Reading edits to a minibinder against a TerD domain-containing protein

The binder covers a surface of strands, loops and short helices on a bacterial TerD domain-containing protein, where aromatic and aliphatic side chains lie among acidic residues and exposed backbone groups. All structures and binding effects described here are computed predictions, not measurements.

Target sequence: METSHLNTEQIIIGLSWDPLVKPQLTDKIFTIFGQNKESFDLDLSCYIYGKDNSFLDYVSGMPGEMIDKSGSIRHSGDDRDGAGPDDDEQIKIDFIGLPEDVQNIIIVVEVASAHAFKDIFTPSARIVDVQASTLFFNENLKDEHNSDTSACVLGRLERTSENGDWTLHPIKSFLNHEYVEDWSEFLTEFLS

Starting binder, a 63-residue minibinder: QVEQYKRRIARLERELRELRAGAKDPFSLEFIKARYKIMNKIRRTEYALDRAEEEERERRGQQ

Each design edits the binder and is compared with the reference, the best design so far, beginning with this one.

Binder Asp50, in helix 2, rests against target Ser113 and Ala114. How does D50T stack up against the reference?

Result: Far behind in predicted binding, with no reliable pose. Threonine removes a charge and adds a branch near the backbone, but the contacts do not explain the drop.

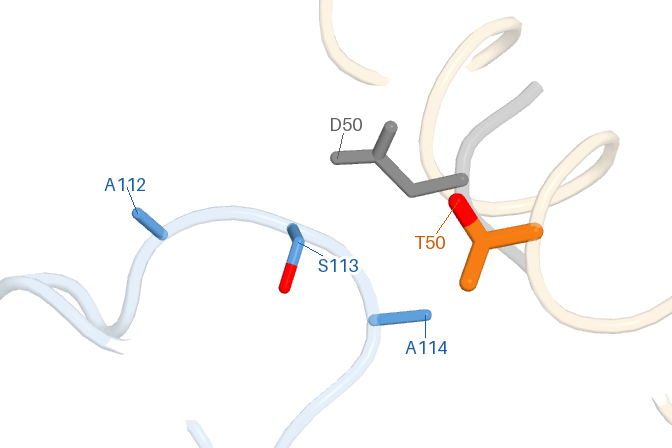
D50T beside target Ala112, Ser113 and Ala114, with the old side chain gray, the new one orange and target residues blue. These views use one predicted model apiece and draw its polar contacts as dashes; only those that persist from model to model count as bonds in the text.

Binder Gln1, at the chain's tip, has no lasting target contact. Does Q1M tend to improve or spoil binding?

Result: It is predicted to do neither. Methionine also stays clear, which probably explains the tolerance. Elsewhere, binder Arg20 gains a hydrogen bond to the backbone of target Pro63.

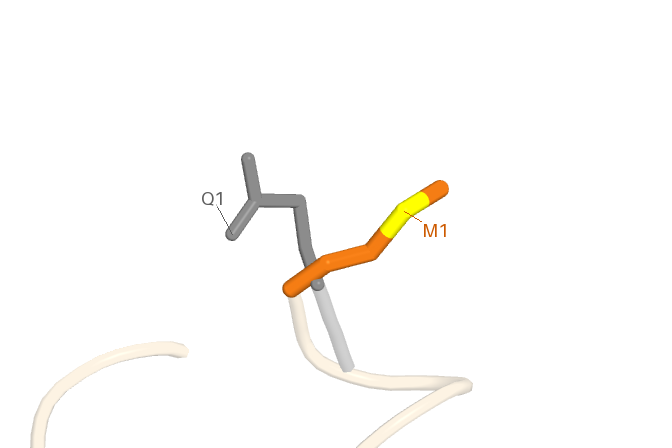
Q1M, with no target residue near enough to draw.

Binder Arg57, late in helix 2, holds no consistent contact with the target. What effect does R57M have?

Result: Neutral, with predicted binding about the same. Methionine finds no partner either, so this position seems peripheral, although binder Glu54 gains a hydrogen bond to target His115.

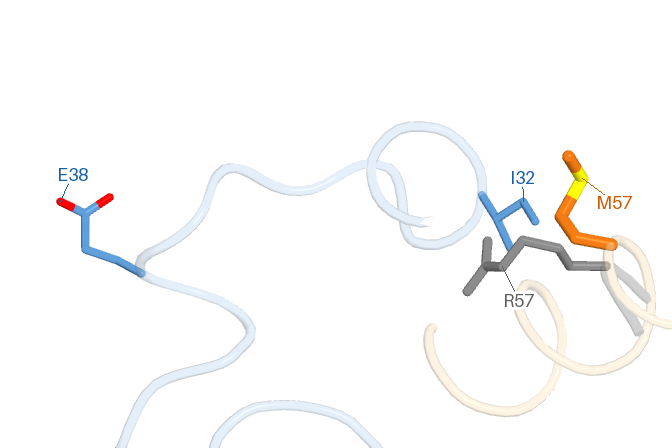
R57M with target Ile32 and Glu38.

In helix 2, binder Arg35 hydrogen-bonds to the backbone of target Gly64, while binder Arg44 bonds to the backbone of target Val180 and lies against Glu181. Do R35F and R44Q together improve, impair or maintain binding?

Result: They are predicted to impair it severely, leaving no dependable pose. Phenylalanine cannot donate a side-chain hydrogen bond, and glutamine is shorter than arginine and uncharged. Either edit could be responsible.

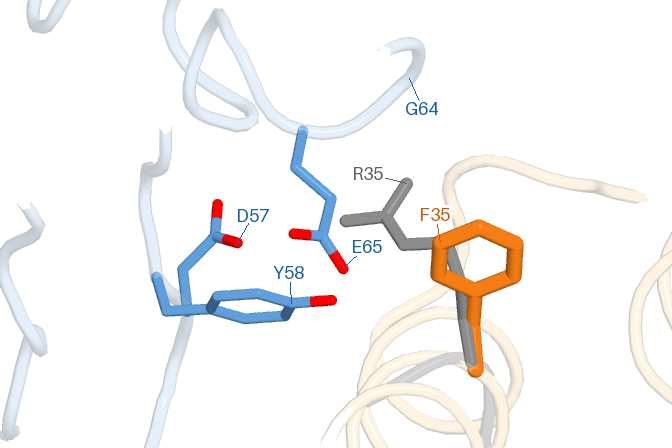
R35F, overlaid on the earlier design's pose, with target Asp57, Tyr58, Gly64 and Glu65.

Binder Lys37, in helix 2, only grazes target Asp182. How does K37Y compare with the reference?

Result: Roughly level in predicted binding. Tyrosine brushes target Asp182 and Ser184, while binder Tyr36 loses its packing against Asp182. One marginal contact seems to replace another.

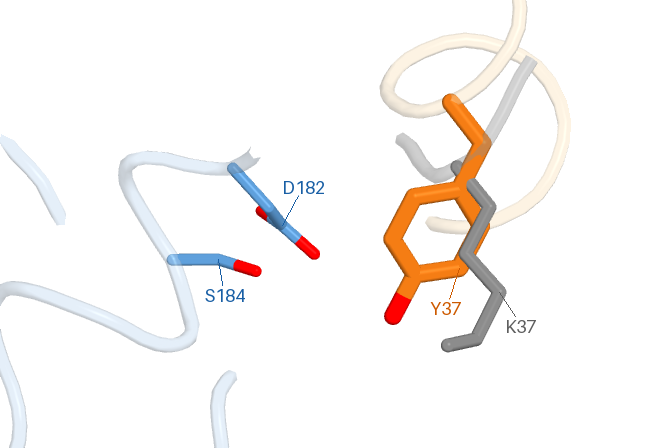
K37Y with target Asp182 and Ser184.

In helix 2, binder Leu29 sits against target Leu56, and binder Tyr47 hydrogen-bonds to target Glu110 and contacts His177. Do L29F and Y47F together help or spoil binding?

Result: They are predicted to spoil it, and no trustworthy pose emerges. The larger ring at 29 may crowd the target, or the missing hydroxyl at 47 may matter; this design cannot separate them.

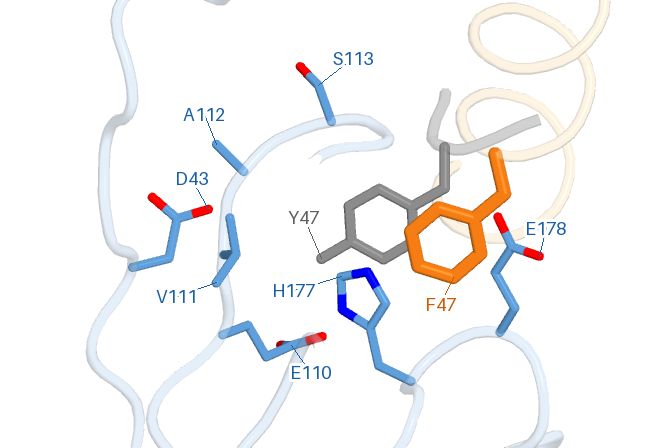
Y47F with nearby target residues including Asp43, Glu110, Ser113 and His177.

Binder Arg20, in helix 1, lightly touches target Pro63 and Gly64, while binder Pro26, in the loop between helices, has no lasting contact. What is the effect of R20Y with P26L?

Result: Favourable: predicted binding improves, and this design becomes the reference. Tyr20 only skims target Gly64 and Leu26 stays clear, but binder Ile32 now meets target Tyr58, and binder Arg35 hydrogen-bonds to it. The pair may help seat helix 2, though neither edit can be credited alone.

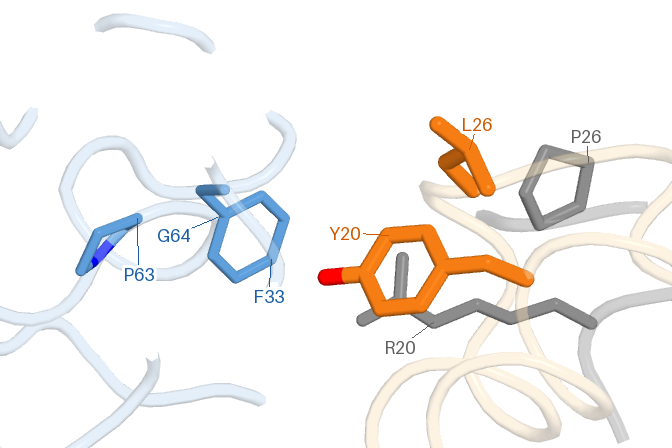
R20Y and P26L with target Phe33, Pro63 and Gly64.

Binder Tyr47 now hydrogen-bonds to target Glu110 and lies against Ser113 and His177. Does Y47F alone improve, impair or maintain binding?

Result: It likely maintains predicted binding, and the reference keeps tyrosine. Phenylalanine retains both packing contacts, so the hydroxyl seems dispensable here. That casts suspicion on L29F in the earlier pair, although the background has since changed.

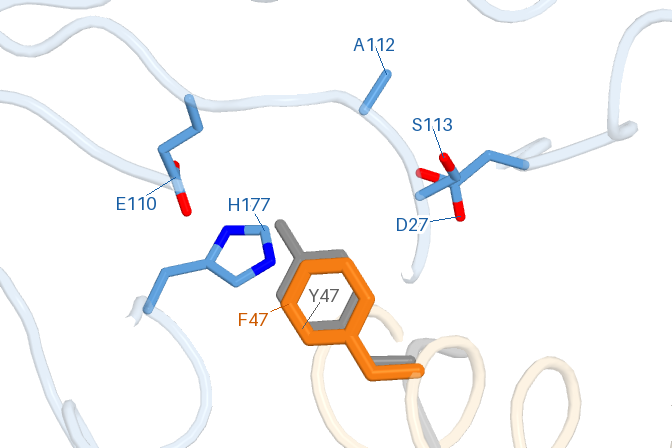
Y47F with target Asp27, Glu110, Ala112, Ser113 and His177.

Binder Arg35 hydrogen-bonds to target Tyr58 and the Gly64 backbone, and leans on Glu65. How does R35Q stack up?

Result: Behind the reference in predicted binding. Glutamine keeps only the Gly64 bond. Arginine's reach and positive charge probably suit this acidic neighbourhood better.

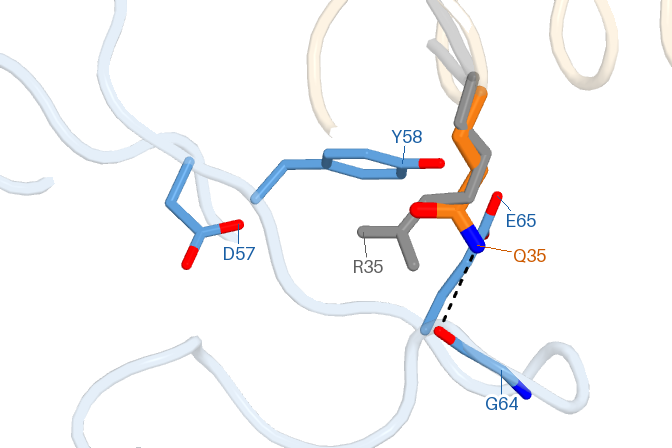
R35Q with target Asp57, Tyr58, Gly64 and Glu65.

Binder Arg51, in helix 2, forms a salt bridge with target Glu178. Does R51G tend to improve or spoil binding?

Result: Neither, by prediction. Glycine gives up the bridge and just brushes target Ala114, and binder Tyr47 loses its bond to target Glu110. A new salt bridge from binder Arg43 to target Glu65 may compensate.

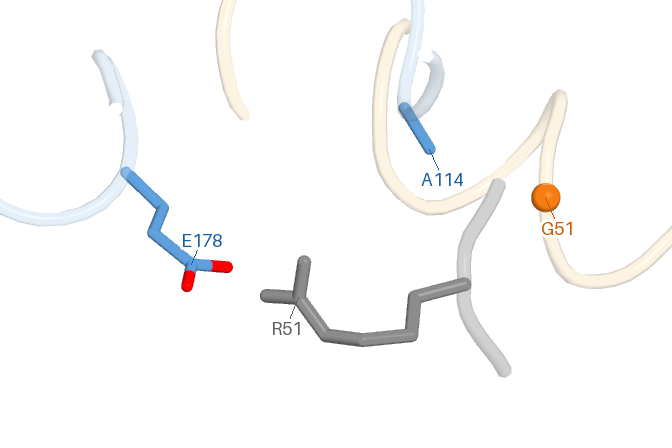
R51G with target Ala114 and Glu178.

Binder Ile42, in helix 2, makes no sustained contact with the target. What does I42A do to binding?

Result: The effect is unfavourable: predicted binding suffers. Alanine makes no sustained contact either, but the pose shifts and the backbone of binder Phe27 bonds to target Lys69. Isoleucine's bulk may support the binder's fold or its placement near target Phe30.

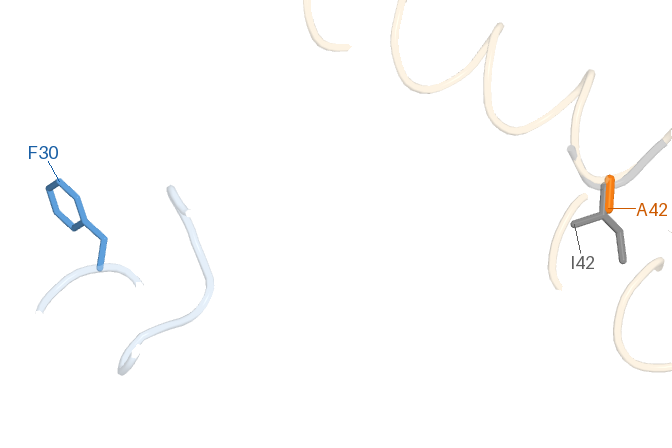
I42A with target Phe30.

Binder Asp50 still rests against target Ser113 and Ala114. With Tyr20 and Leu26 in place, does D50T improve, impair or maintain binding?

Result: It is predicted to improve binding, and becomes the reference. Threonine keeps the Ser113 contact and hydrogen-bonds to target Lys28. Binder Lys37 gains salt bridges to target Asp182 and Glu185, and binder Tyr47 bonds to target Asp43. The same edit fared far worse on the starting design, so its value appears to depend on the rest of the binder.

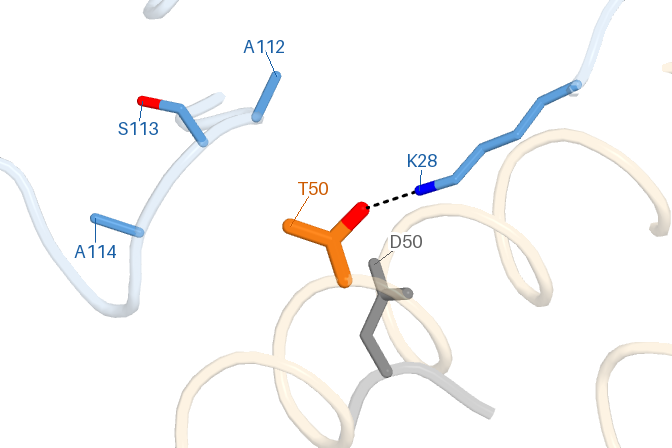
D50T with target Lys28, Ala112, Ser113 and Ala114.

Binder Arg35 retains its hydrogen bonds to target Tyr58 and the Gly64 backbone. Where does R35E stand against the reference?

Result: Far behind in predicted binding, without a credible pose. Glutamate cannot donate to a backbone carbonyl and is probably repelled by target Asp57 and Glu65. This fits the smaller loss with uncharged glutamine.

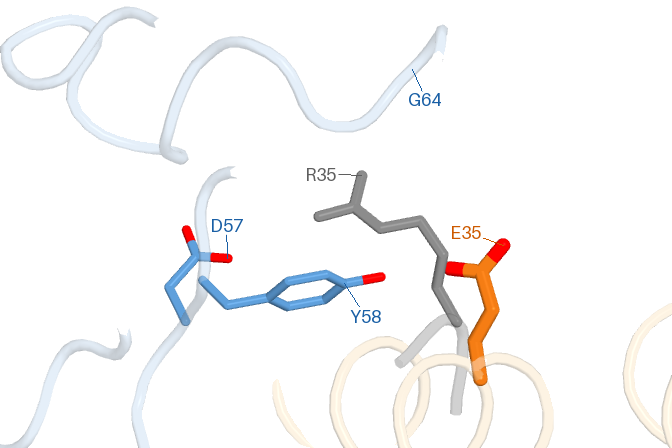
R35E with target Asp57, Tyr58 and Gly64.

Binder Glu46, in helix 2, makes only glancing contact with target Lys28, Lys37 and Met62. Does E46M help or spoil binding?

Result: It is predicted to help, and this design becomes the reference. Methionine settles against target Phe30, whose ring probably prefers a nonpolar neighbour to a carboxylate. Binder Arg51 gains packing against target Glu178 but loses a hydrogen bond to His115, and binder Tyr36 loses one to the target's Ser184 backbone.

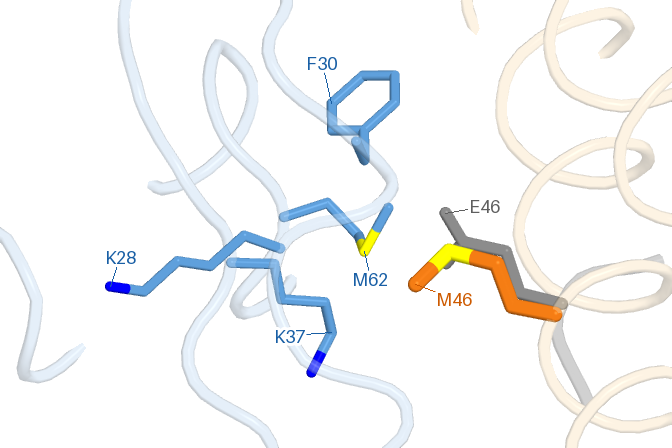
E46M with target Lys28, Phe30, Lys37 and Met62.

Binder Met39, in helix 2, nestles against target Phe30, Met62 and Glu65. What is the effect of M39I?

Result: Strongly unfavourable for predicted binding. Isoleucine keeps Met62 and Glu65 but loses Phe30, plausibly because it is shorter and branched. Binder Tyr36 trades target Phe55 for Asp182, and binder Arg51 lets go of target Glu178, while binder Arg35 gains a salt bridge to target Asp57.

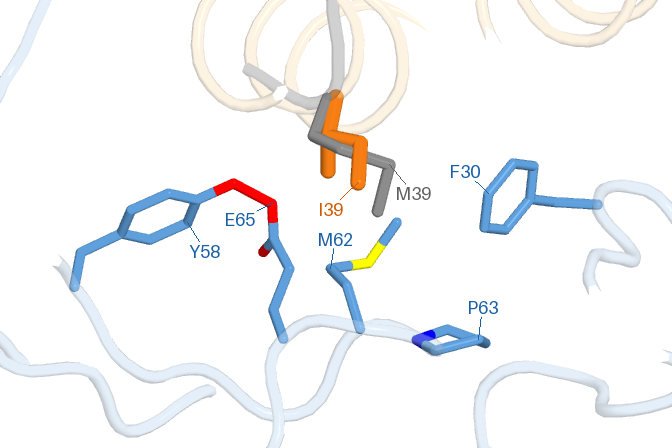
M39I with target Phe30, Tyr58, Met62, Pro63 and Glu65.

The best design carries R20Y, P26L, E46M and D50T. It is predicted to bind far better than the start, with a confidently modelled interface.

Final sequence: QVEQYKRRIARLERELRELYAGAKDLFSLEFIKARYKIMNKIRRTMYALTRAEEEERERRGQQ

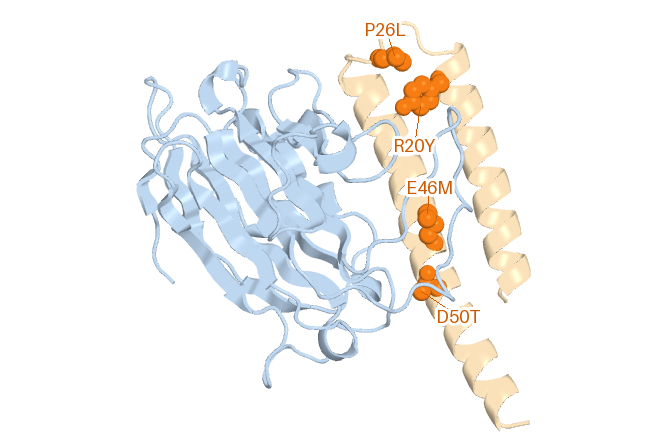
The final complex, with the target pale blue, the binder pale orange and side chains that differ from the start as orange spheres.

The predictions favour a binder that surrounds target Phe30 with nonpolar side chains: long, flexible methionines at 39 and 46, and bulky isoleucine at 42. In the final model, binder Glu13 and Leu16 in helix 1 also touch that ring, and binder Tyr20 meets target Phe33. At 35, the predictions favour arginine, which reaches target Tyr58 and the Gly64 backbone.

Binder Tyr36 lies among target Tyr47, Phe55 and Tyr58, with binder Leu29 and Ile32 packing nearby, though none of these three binder residues is edited alone. Binder Lys37, Arg43 and Arg51 pair with target acids, but the swaps at 37 and 51 make little predicted difference. Either aromatic ring tested serves at 47, and positions 1 and 57 tolerate methionine. Threonine at 50 is favoured only in the background containing Tyr20 and Leu26.

The predictions argue against glutamine and especially glutamate at 35, isoleucine at 39 and alanine at 42, as well as the pairs R35F with R44Q and L29F with Y47F.